Designing a Three-Helix Minibinder against an Alpha-Amylase/Branching Enzyme C-Terminal All-Beta Domain Protein

The target was an alpha-amylase/branching enzyme C-terminal all-beta domain-containing protein, and the sequence used may be one domain of it. The binder was a minibinder of 63 residues. All the structures and binding outcomes described here were computed, and none was measured.

Target sequence: MPGDWWRQRADLRAYLGFMWAHPGKQLLFMGQEFAQGAEWSEAHGPDWWLLDPHYGAEADHRGVRDLVRDLNAVYGRTPALWQGDTEPSGFRWVSGDAAEDNVFAFLRYDADGSPLLTVSHFAPVVRHDYRVGVPDDVPAWHEALNTDAARYGGTDLTHPDPVKPEPQPRHGFPASIRLTLPPLATVWLRPA

Starting binder sequence: DENKKRNEKYLKEQKELLKVFFGDDSEELLKELDEFFEKNSDKIKSTDEFFDFMIDFLISFFS

Predicted complex (target, then binder):
């Protein structure tokens, strides 16, 4: 499955970003097959063992290990990801309907109510100006982690500047932010 | 026994998520995950150890 090797590594990175942020004891199972068929693949079955020189297989292998290191480091610095791990108040879905846009989004909260927003995009396209609902009491969001960053082997569609909410309701929230969603990636955003 | 039930529940949930993220390419990944779980399931005594198990598997599979 030439060419899809990069996608499979991106899928792995996106999954890891989701898994680190999702509470272990509060993991919400979607239940049904994610039957939209939005996952695109040119070939049948995995061929992870194929090395594609175009994507620099050594760099991608190192990229996943660097991502795990950074996930651990950011996780440890972000109380929202572990303080409310066993409590319903520590987790809130923003968008859990994978069939709509191939996006999962949720909020984690620390003991003081300070949030971390996680957005996972599992389609092989870029979504520009994608609106994600947010609480209206956070004046700006900055990107704490992005699995699409170039240092992990991604396409480097990141958010270096703080993202400000707009008074446009979305996902049942009174405000929203606009993001560039990278292909097959997870991003973490915290108050700036 | 509680560990076994917890681990099997978590494995089922992670397999569903892997299907979402990897799509049609997930079949061999899930088969090898089942085999790796069978070999190691008795060693998993906590939620944290389950996620360590998942990381060990994924790093190995994609190495």

The starting design was a bundle of three helices, and helices 1 and 3 made most of its modelled contact with the target. The center of the site was a target helix carrying L12, Y15, F18, M19 and W20. On the binder's helix 1, L17, L18 and F21 lay against Y15, F21 also reached A14, F18, S120 and F122, and V20 met F34, F104 and F122. Q14 hydrogen-bonded to Y15, and E13 rested on L27. On helix 3, I55 covered M19 and W20, L58 touched L12 and Y15, and F62 sat by R9 and L12. This design was the first baseline, and each candidate below was compared with the best design found up to that point.

The first candidate combined L18Y + F51K. In the baseline, L18 on helix 1 lay against the target's Y15, while F51 on helix 3 made only slight contact with M19. The candidate was a far poorer predicted binder, and the baseline stayed as it was. No reliable placement on the target was found for it, so there were no new contacts to compare. A charged lysine probably suits the greasy surroundings of M19 badly, but the pair does not show which change did the harm.

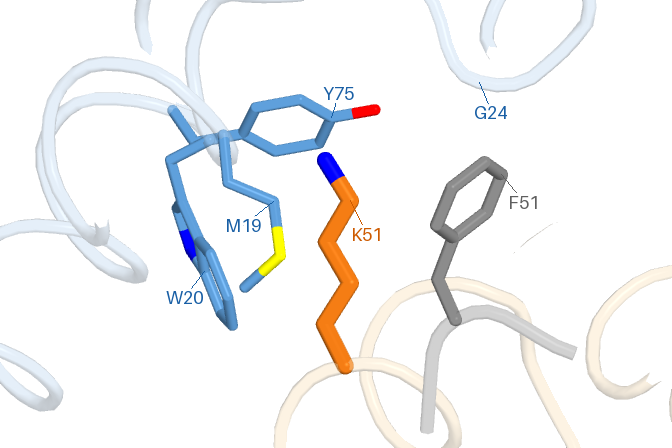
Close-up of F51K, with the old side chain in gray, the new one in orange and the target's M19, W20, G24 and Y75 in blue. Only one of the repeated predictions is pictured each time, with dashes for its possible hydrogen bonds; the text follows the consensus of the predictions, so the two can differ.

Next came a single change, I55S. I55, on helix 3, covered M19 and W20 of the target with a branched hydrocarbon side chain. Predicted affinity decreased sharply, and the baseline was kept. The model could not place this candidate with confidence. Serine is small and polar, so it likely gave up the hydrophobic contact that isoleucine had offered to M19 and W20.

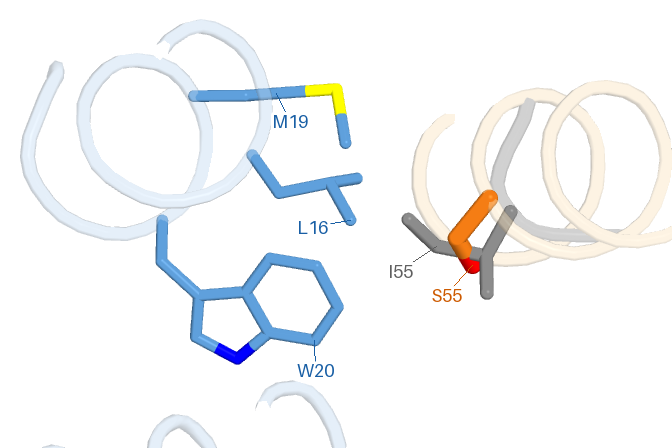
Close-up of I55S, the variant laid onto the earlier design's pose, with the target's L16, M19 and W20.

Q14M + F62S changed one residue on each of the two contacting helices. Q14 hydrogen-bonded to the target's Y15. F62 rested on R9 and L12, and its backbone also hydrogen-bonded to R9. By the score the candidate was far inferior, and the baseline did not change. Again there was no dependable pose. Methionine cannot replace glutamine's hydrogen bond, and serine lacks the bulk of phenylalanine, so either change could have contributed.

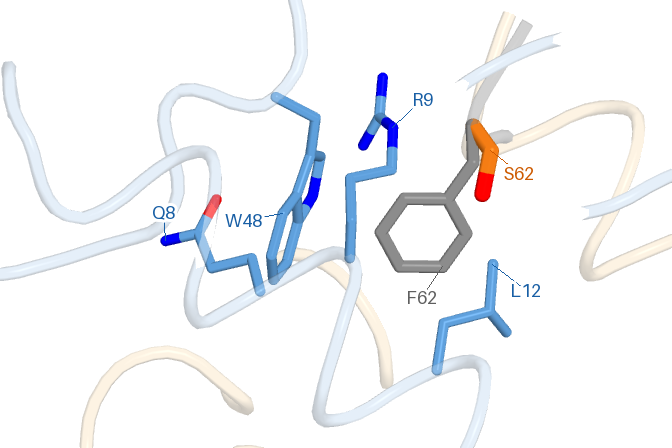
Close-up of F62S, the variant laid onto the earlier design's pose, with the target's Q8, R9, L12 and W48.

The Y10K + V20I candidate altered two positions on helix 1. Y10 only grazed the target's K25, whereas V20 sat among F34, F104 and F122. The result was a clear predicted gain, and this candidate became the new baseline. K10 had no lasting contact with the target. I20 kept F104 and F122 but lost F34, the binder shifted in its pose, and I55 now also reached W49. Isoleucine's slightly larger hydrophobic side chain may suit the two phenylalanines, though the gain belongs to the pair and cannot be divided between them.

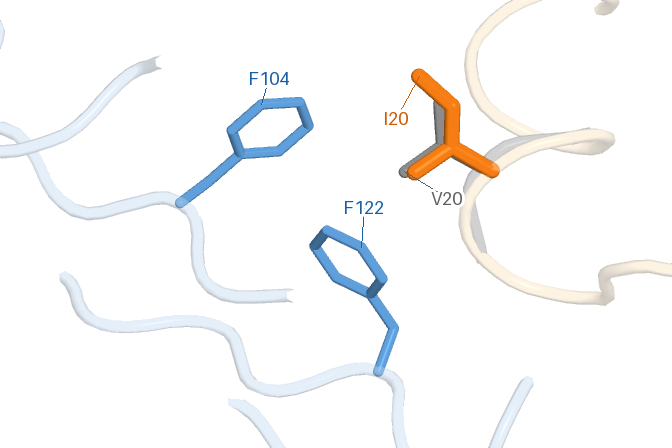
Close-up of V20I, the old binder laid onto the new pose, with the target's F104 and F122.

T47S + I55V trimmed two side chains on helix 3. T47 touched the target's E33, and I55 now covered M19, W20 and W49. Predicted affinity increased by a large margin, and the candidate was carried forward as the baseline. S47 lay against K25 instead of E33, V55 met W20 and P46, and the pose moved again. The backbone of F62 hydrogen-bonded to R9 in the new pose. V55 touched fewer target residues than I55 had, so the contacts at the changed positions do not readily explain so large a gain. Valine did at least keep position 55 hydrophobic, as serine had not.

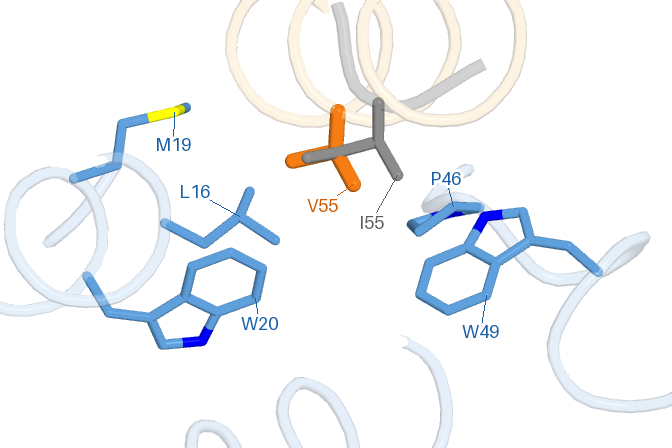
Close-up of I55V, with the target's L16, M19, W20, P46 and W49.

E13F put an aromatic ring on helix 1 where a negative charge had been. In this baseline E13 had no steady contact with the target. The candidate was much inferior by the score, so the baseline stood. F13 did find partners, resting on H22, L27 and F29, but the pose shifted and I59 lost its contact with Y55. The new hydrophobic contacts did not bring a better prediction. The loss at I59 may be part of the reason, but the contacts do not settle it.

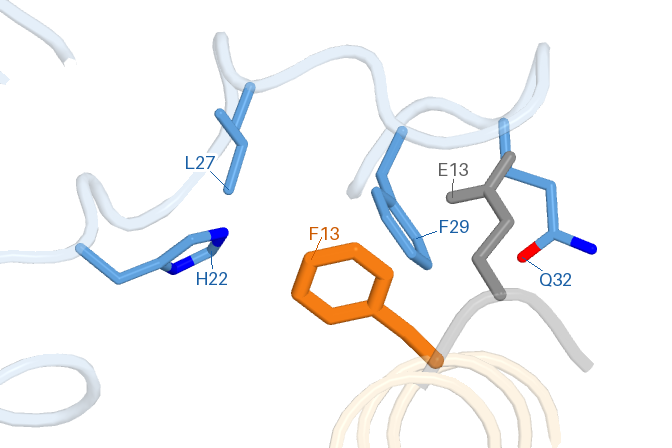
Close-up of E13F, with the target's H22, L27, F29 and Q32.

Q14M was then tried alone. Q14 still hydrogen-bonded to the target's Y15, as it had at the start. The outcome was a large predicted loss, and the baseline was retained. No trustworthy pose emerged. Methionine is close to glutamine in size but cannot form that hydrogen bond, which is the likeliest reason for the drop. The result also shows that Q14M by itself was enough for a heavy loss, although what F62S added in the earlier pair remains unknown.

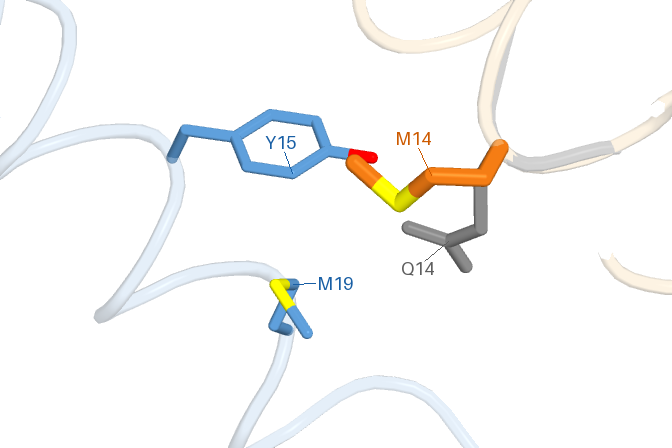
Close-up of Q14M, the variant laid onto the earlier design's pose, with the target's Y15 and M19.

F21L + F62A removed two aromatic rings. F21, on helix 1, touched six target residues: A14, Y15, F18, F104, S120 and F122. F62, on helix 3, rested on Q8 and L12 while its backbone hydrogen-bonded to R9. This was a far poorer predicted binder, and the baseline was unchanged. The model offered no secure placement. Leucine and alanine are both smaller than phenylalanine and lack its ring, so contact was probably lost at both sites, in shares the pair cannot reveal.

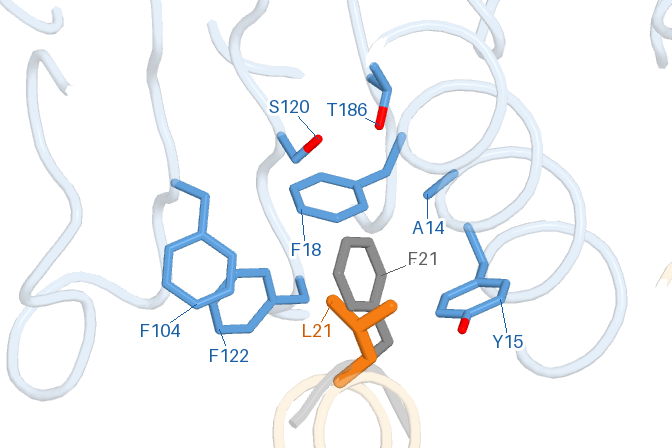
Close-up of F21L, the variant laid onto the earlier design's pose, with the target's A14, Y15, F18, F104, S120, F122 and T186.

I59A + S63K altered the end of the binder. I59 lay against the target's W48 and Y55, and S63 touched R9, Y55 and H61 only lightly. Predicted affinity decreased, plainly but less severely than in the heaviest losses, and the baseline was kept. A59 had no steady contact with the target, K63 kept only a light touch on H61, and the pose shifted. Alanine was probably too small to fill isoleucine's place, though the lysine may also have played a part.

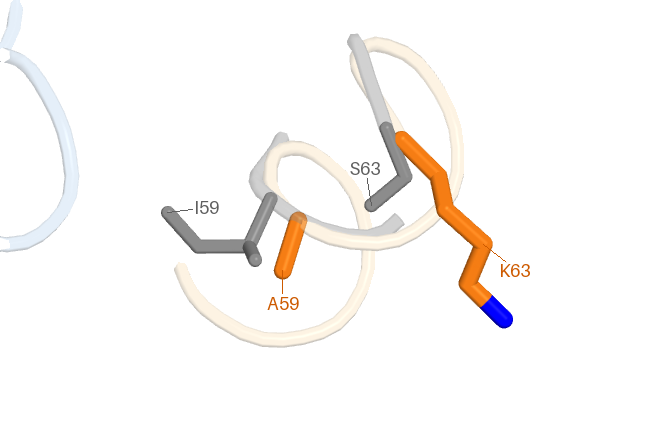
Close-up of I59A and S63K, the old binder laid onto the new pose, with no target residue close enough to be drawn.

Position 14 was changed once more, this time to histidine. Q14H again replaced a side chain that hydrogen-bonded to the target's Y15. The candidate was superior by the score, a clear predicted gain, and it became the new baseline. H14 kept a hydrogen bond to Y15 and also rested on M19. Elsewhere, the side chain of D48 hydrogen-bonded to the backbone of S41, and I59 gained contact with V64. Histidine is both polar and aromatic, which may be why it could serve Y15 and M19 together.

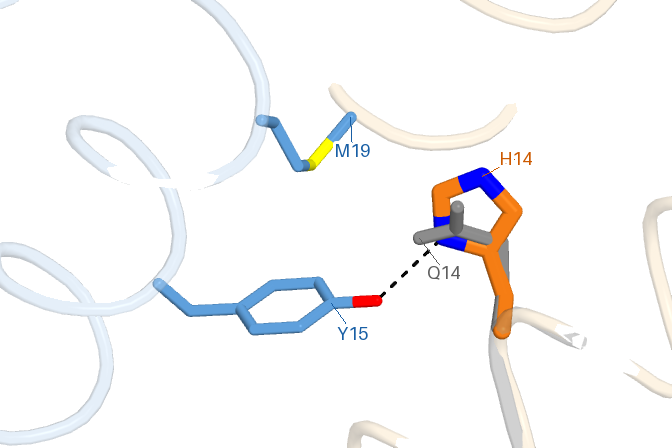
Close-up of Q14H, with the target's Y15 and M19.

F21Q + F51G again touched both helices. F21 still held its six target neighbors, and F51, which had made only slight contact at the start, now lay against M19, W20, W40 and H44. The prediction fell steeply, leaving the baseline in place. There was no convincing pose. Glutamine brings polarity to a largely hydrophobic site, and glycine has no side chain to cover M19 and W20, so both changes are plausible causes.

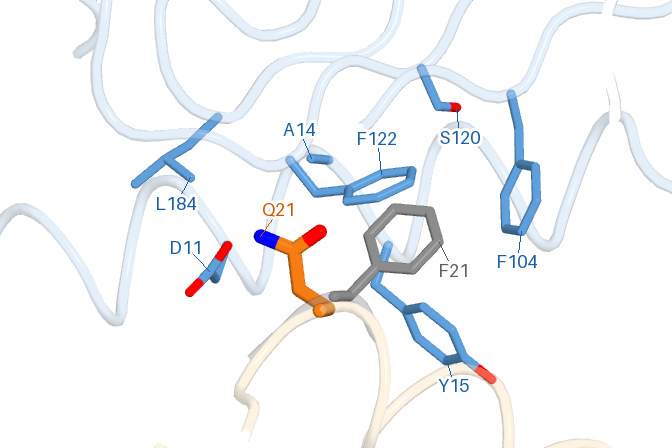
Close-up of F21Q, the variant laid onto the earlier design's pose, with the target's D11, A14, Y15, F104, S120, F122 and L184.

L18E + I20M followed on helix 1. L18 rested on the target's Y15, and I20 on F104 and F122. The candidate scored as a far poorer predicted binder, and the baseline did not move. Its placement could not be modelled with confidence. Methionine is still hydrophobic, so the charge of glutamate beside Y15 is the easier suspect, but the pair does not prove it.

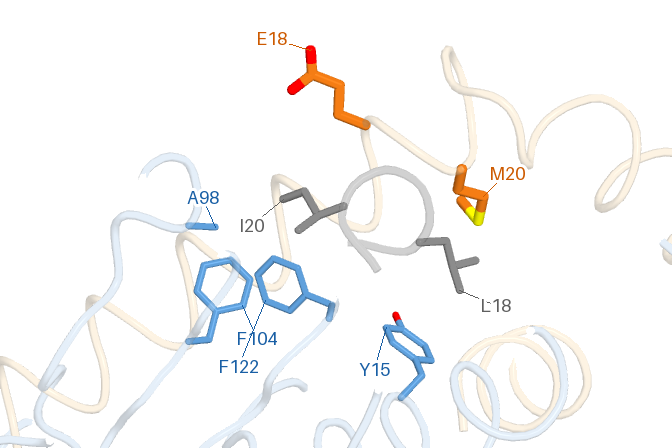
Close-up of I20M and L18E, the variant laid onto the earlier design's pose, with the target's Y15, A98, F104 and F122.

K9E + F61Y changed two residues with little at stake in the interface. K9 lay against the target's F29, and F61 had no steady target contact. The score was essentially unchanged, so the baseline was retained. E9 lost F29, Y61 still met nothing on the target, and D48 gained contact with W40. The contact between K9 and F29 may therefore matter little, unless the other differences made up for its loss.

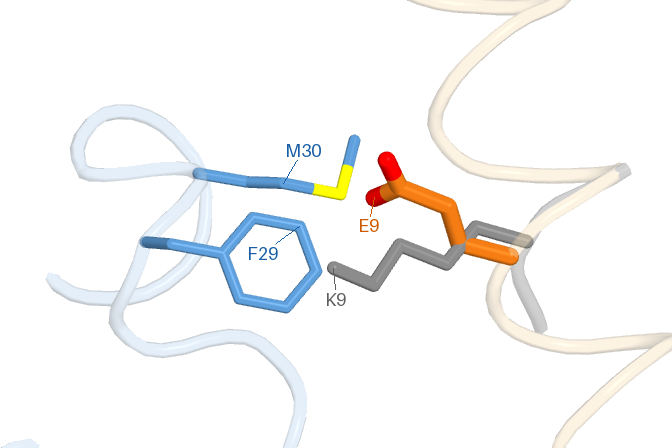
Close-up of K9E, with the target's F29 and M30.

K10E + I59L paired a charge reversal on helix 1 with a modest swap on helix 3. K10 rested on the target's L28, while I59 touched P46, W49, Y55 and V64. Predicted affinity was about level with the baseline, which was kept. E10 had no steady contact, and L59 only lightly met L16, W49 and V64. The pose shifted: F22 gained L12 and F51 gained L27, while E13 lost L28 and D48 lost its hydrogen bond to the backbone of S41. Leucine matches isoleucine in size and polarity, which may be why so little changed overall.

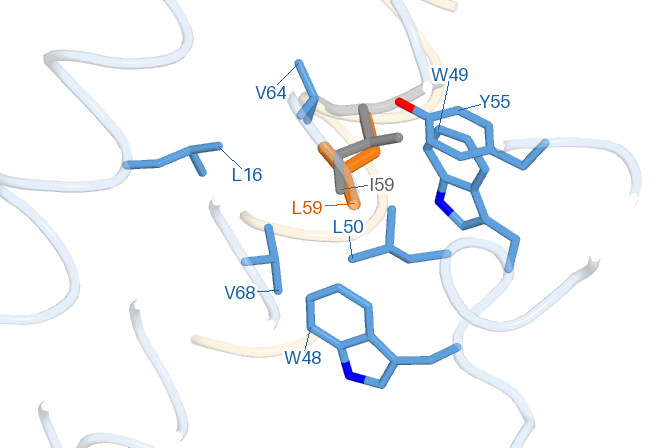
Close-up of I59L, with the target's L16, W48, W49, L50, Y55, V64 and V68.

E13I + F61H returned to position 13. E13 now lay against the target's L28 and F29, and F61 still had no steady target contact. The outcome was a large predicted loss, and the baseline stood. Neither I13 nor H61 made steady contact with the target. The pose shifted, D56 gained W49 and L58 gained L12, but D48 lost its hydrogen bond to the backbone of S41. Isoleucine cannot carry glutamate's charge, yet the contacts do not show why that should cost so much.

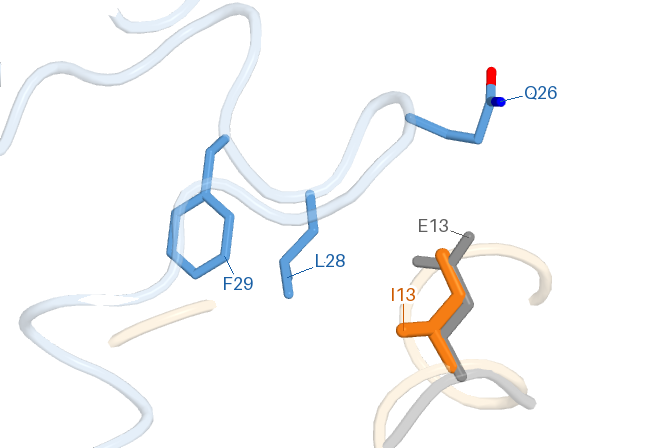
Close-up of E13I, with the target's Q26, L28 and F29.

The best design overall was therefore the Q14H candidate, which differed from the start by Y10K, Q14H, V20I, T47S and I55V. It was a far better predicted binder than the starting design.

Final binder sequence: DENKKRNEKKLKEHKELLKIFFGDDSEELLKELDEFFEKNSDKIKSSDEFFDFMVDFLISFFS

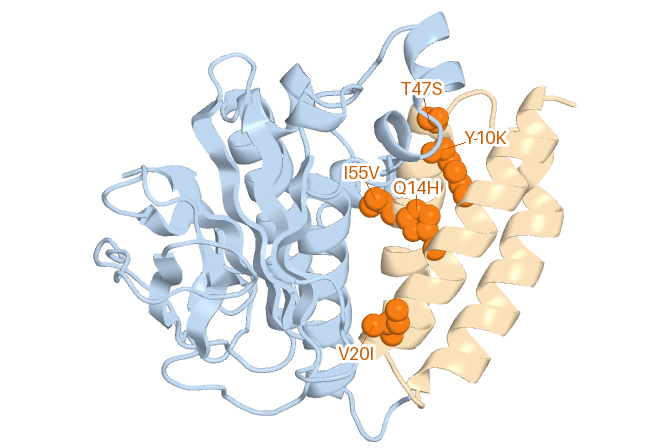
The whole final complex, with the target in pale blue, the binder in pale orange and the side chains that differ from the start shown as orange spheres.

The predictions favor a binder that covers the target's Y15, M19 and W20 with hydrophobic side chains and adds a few well-placed polar ones. On helix 1, F21 had the broadest contact, and both replacements, leucine and glutamine, came with large losses, though always beside another change. L18 followed the same pattern with tyrosine and glutamate. Position 20, facing F104 and F122, held isoleucine in the best design, and the pair containing methionine there fared badly.

Position 14 gave the clearest lesson, because it was tested alone. It needs a side chain that can hydrogen-bond to Y15: methionine lost heavily, and histidine improved on glutamine. Position 13 favored glutamate. Phenylalanine alone was much worse, and isoleucine was also much worse in a pair, so extra hydrophobic surface there is best avoided even though the contacts do not explain why.

On helix 3, position 55 calls for a branched hydrophobic residue. Serine alone was costly, while valine belonged to a pair with a large gain. Large aromatic residues look right at 51 and 62, where every smaller or charged substitute came with a large loss, again only in pairs. Position 59 seems to want a mid-sized hydrophobic residue, since leucine held level in its pair and alanine did not. Positions 9 and 10 appear more forgiving, as a charge reversal at each was tolerated in the pair that carried it.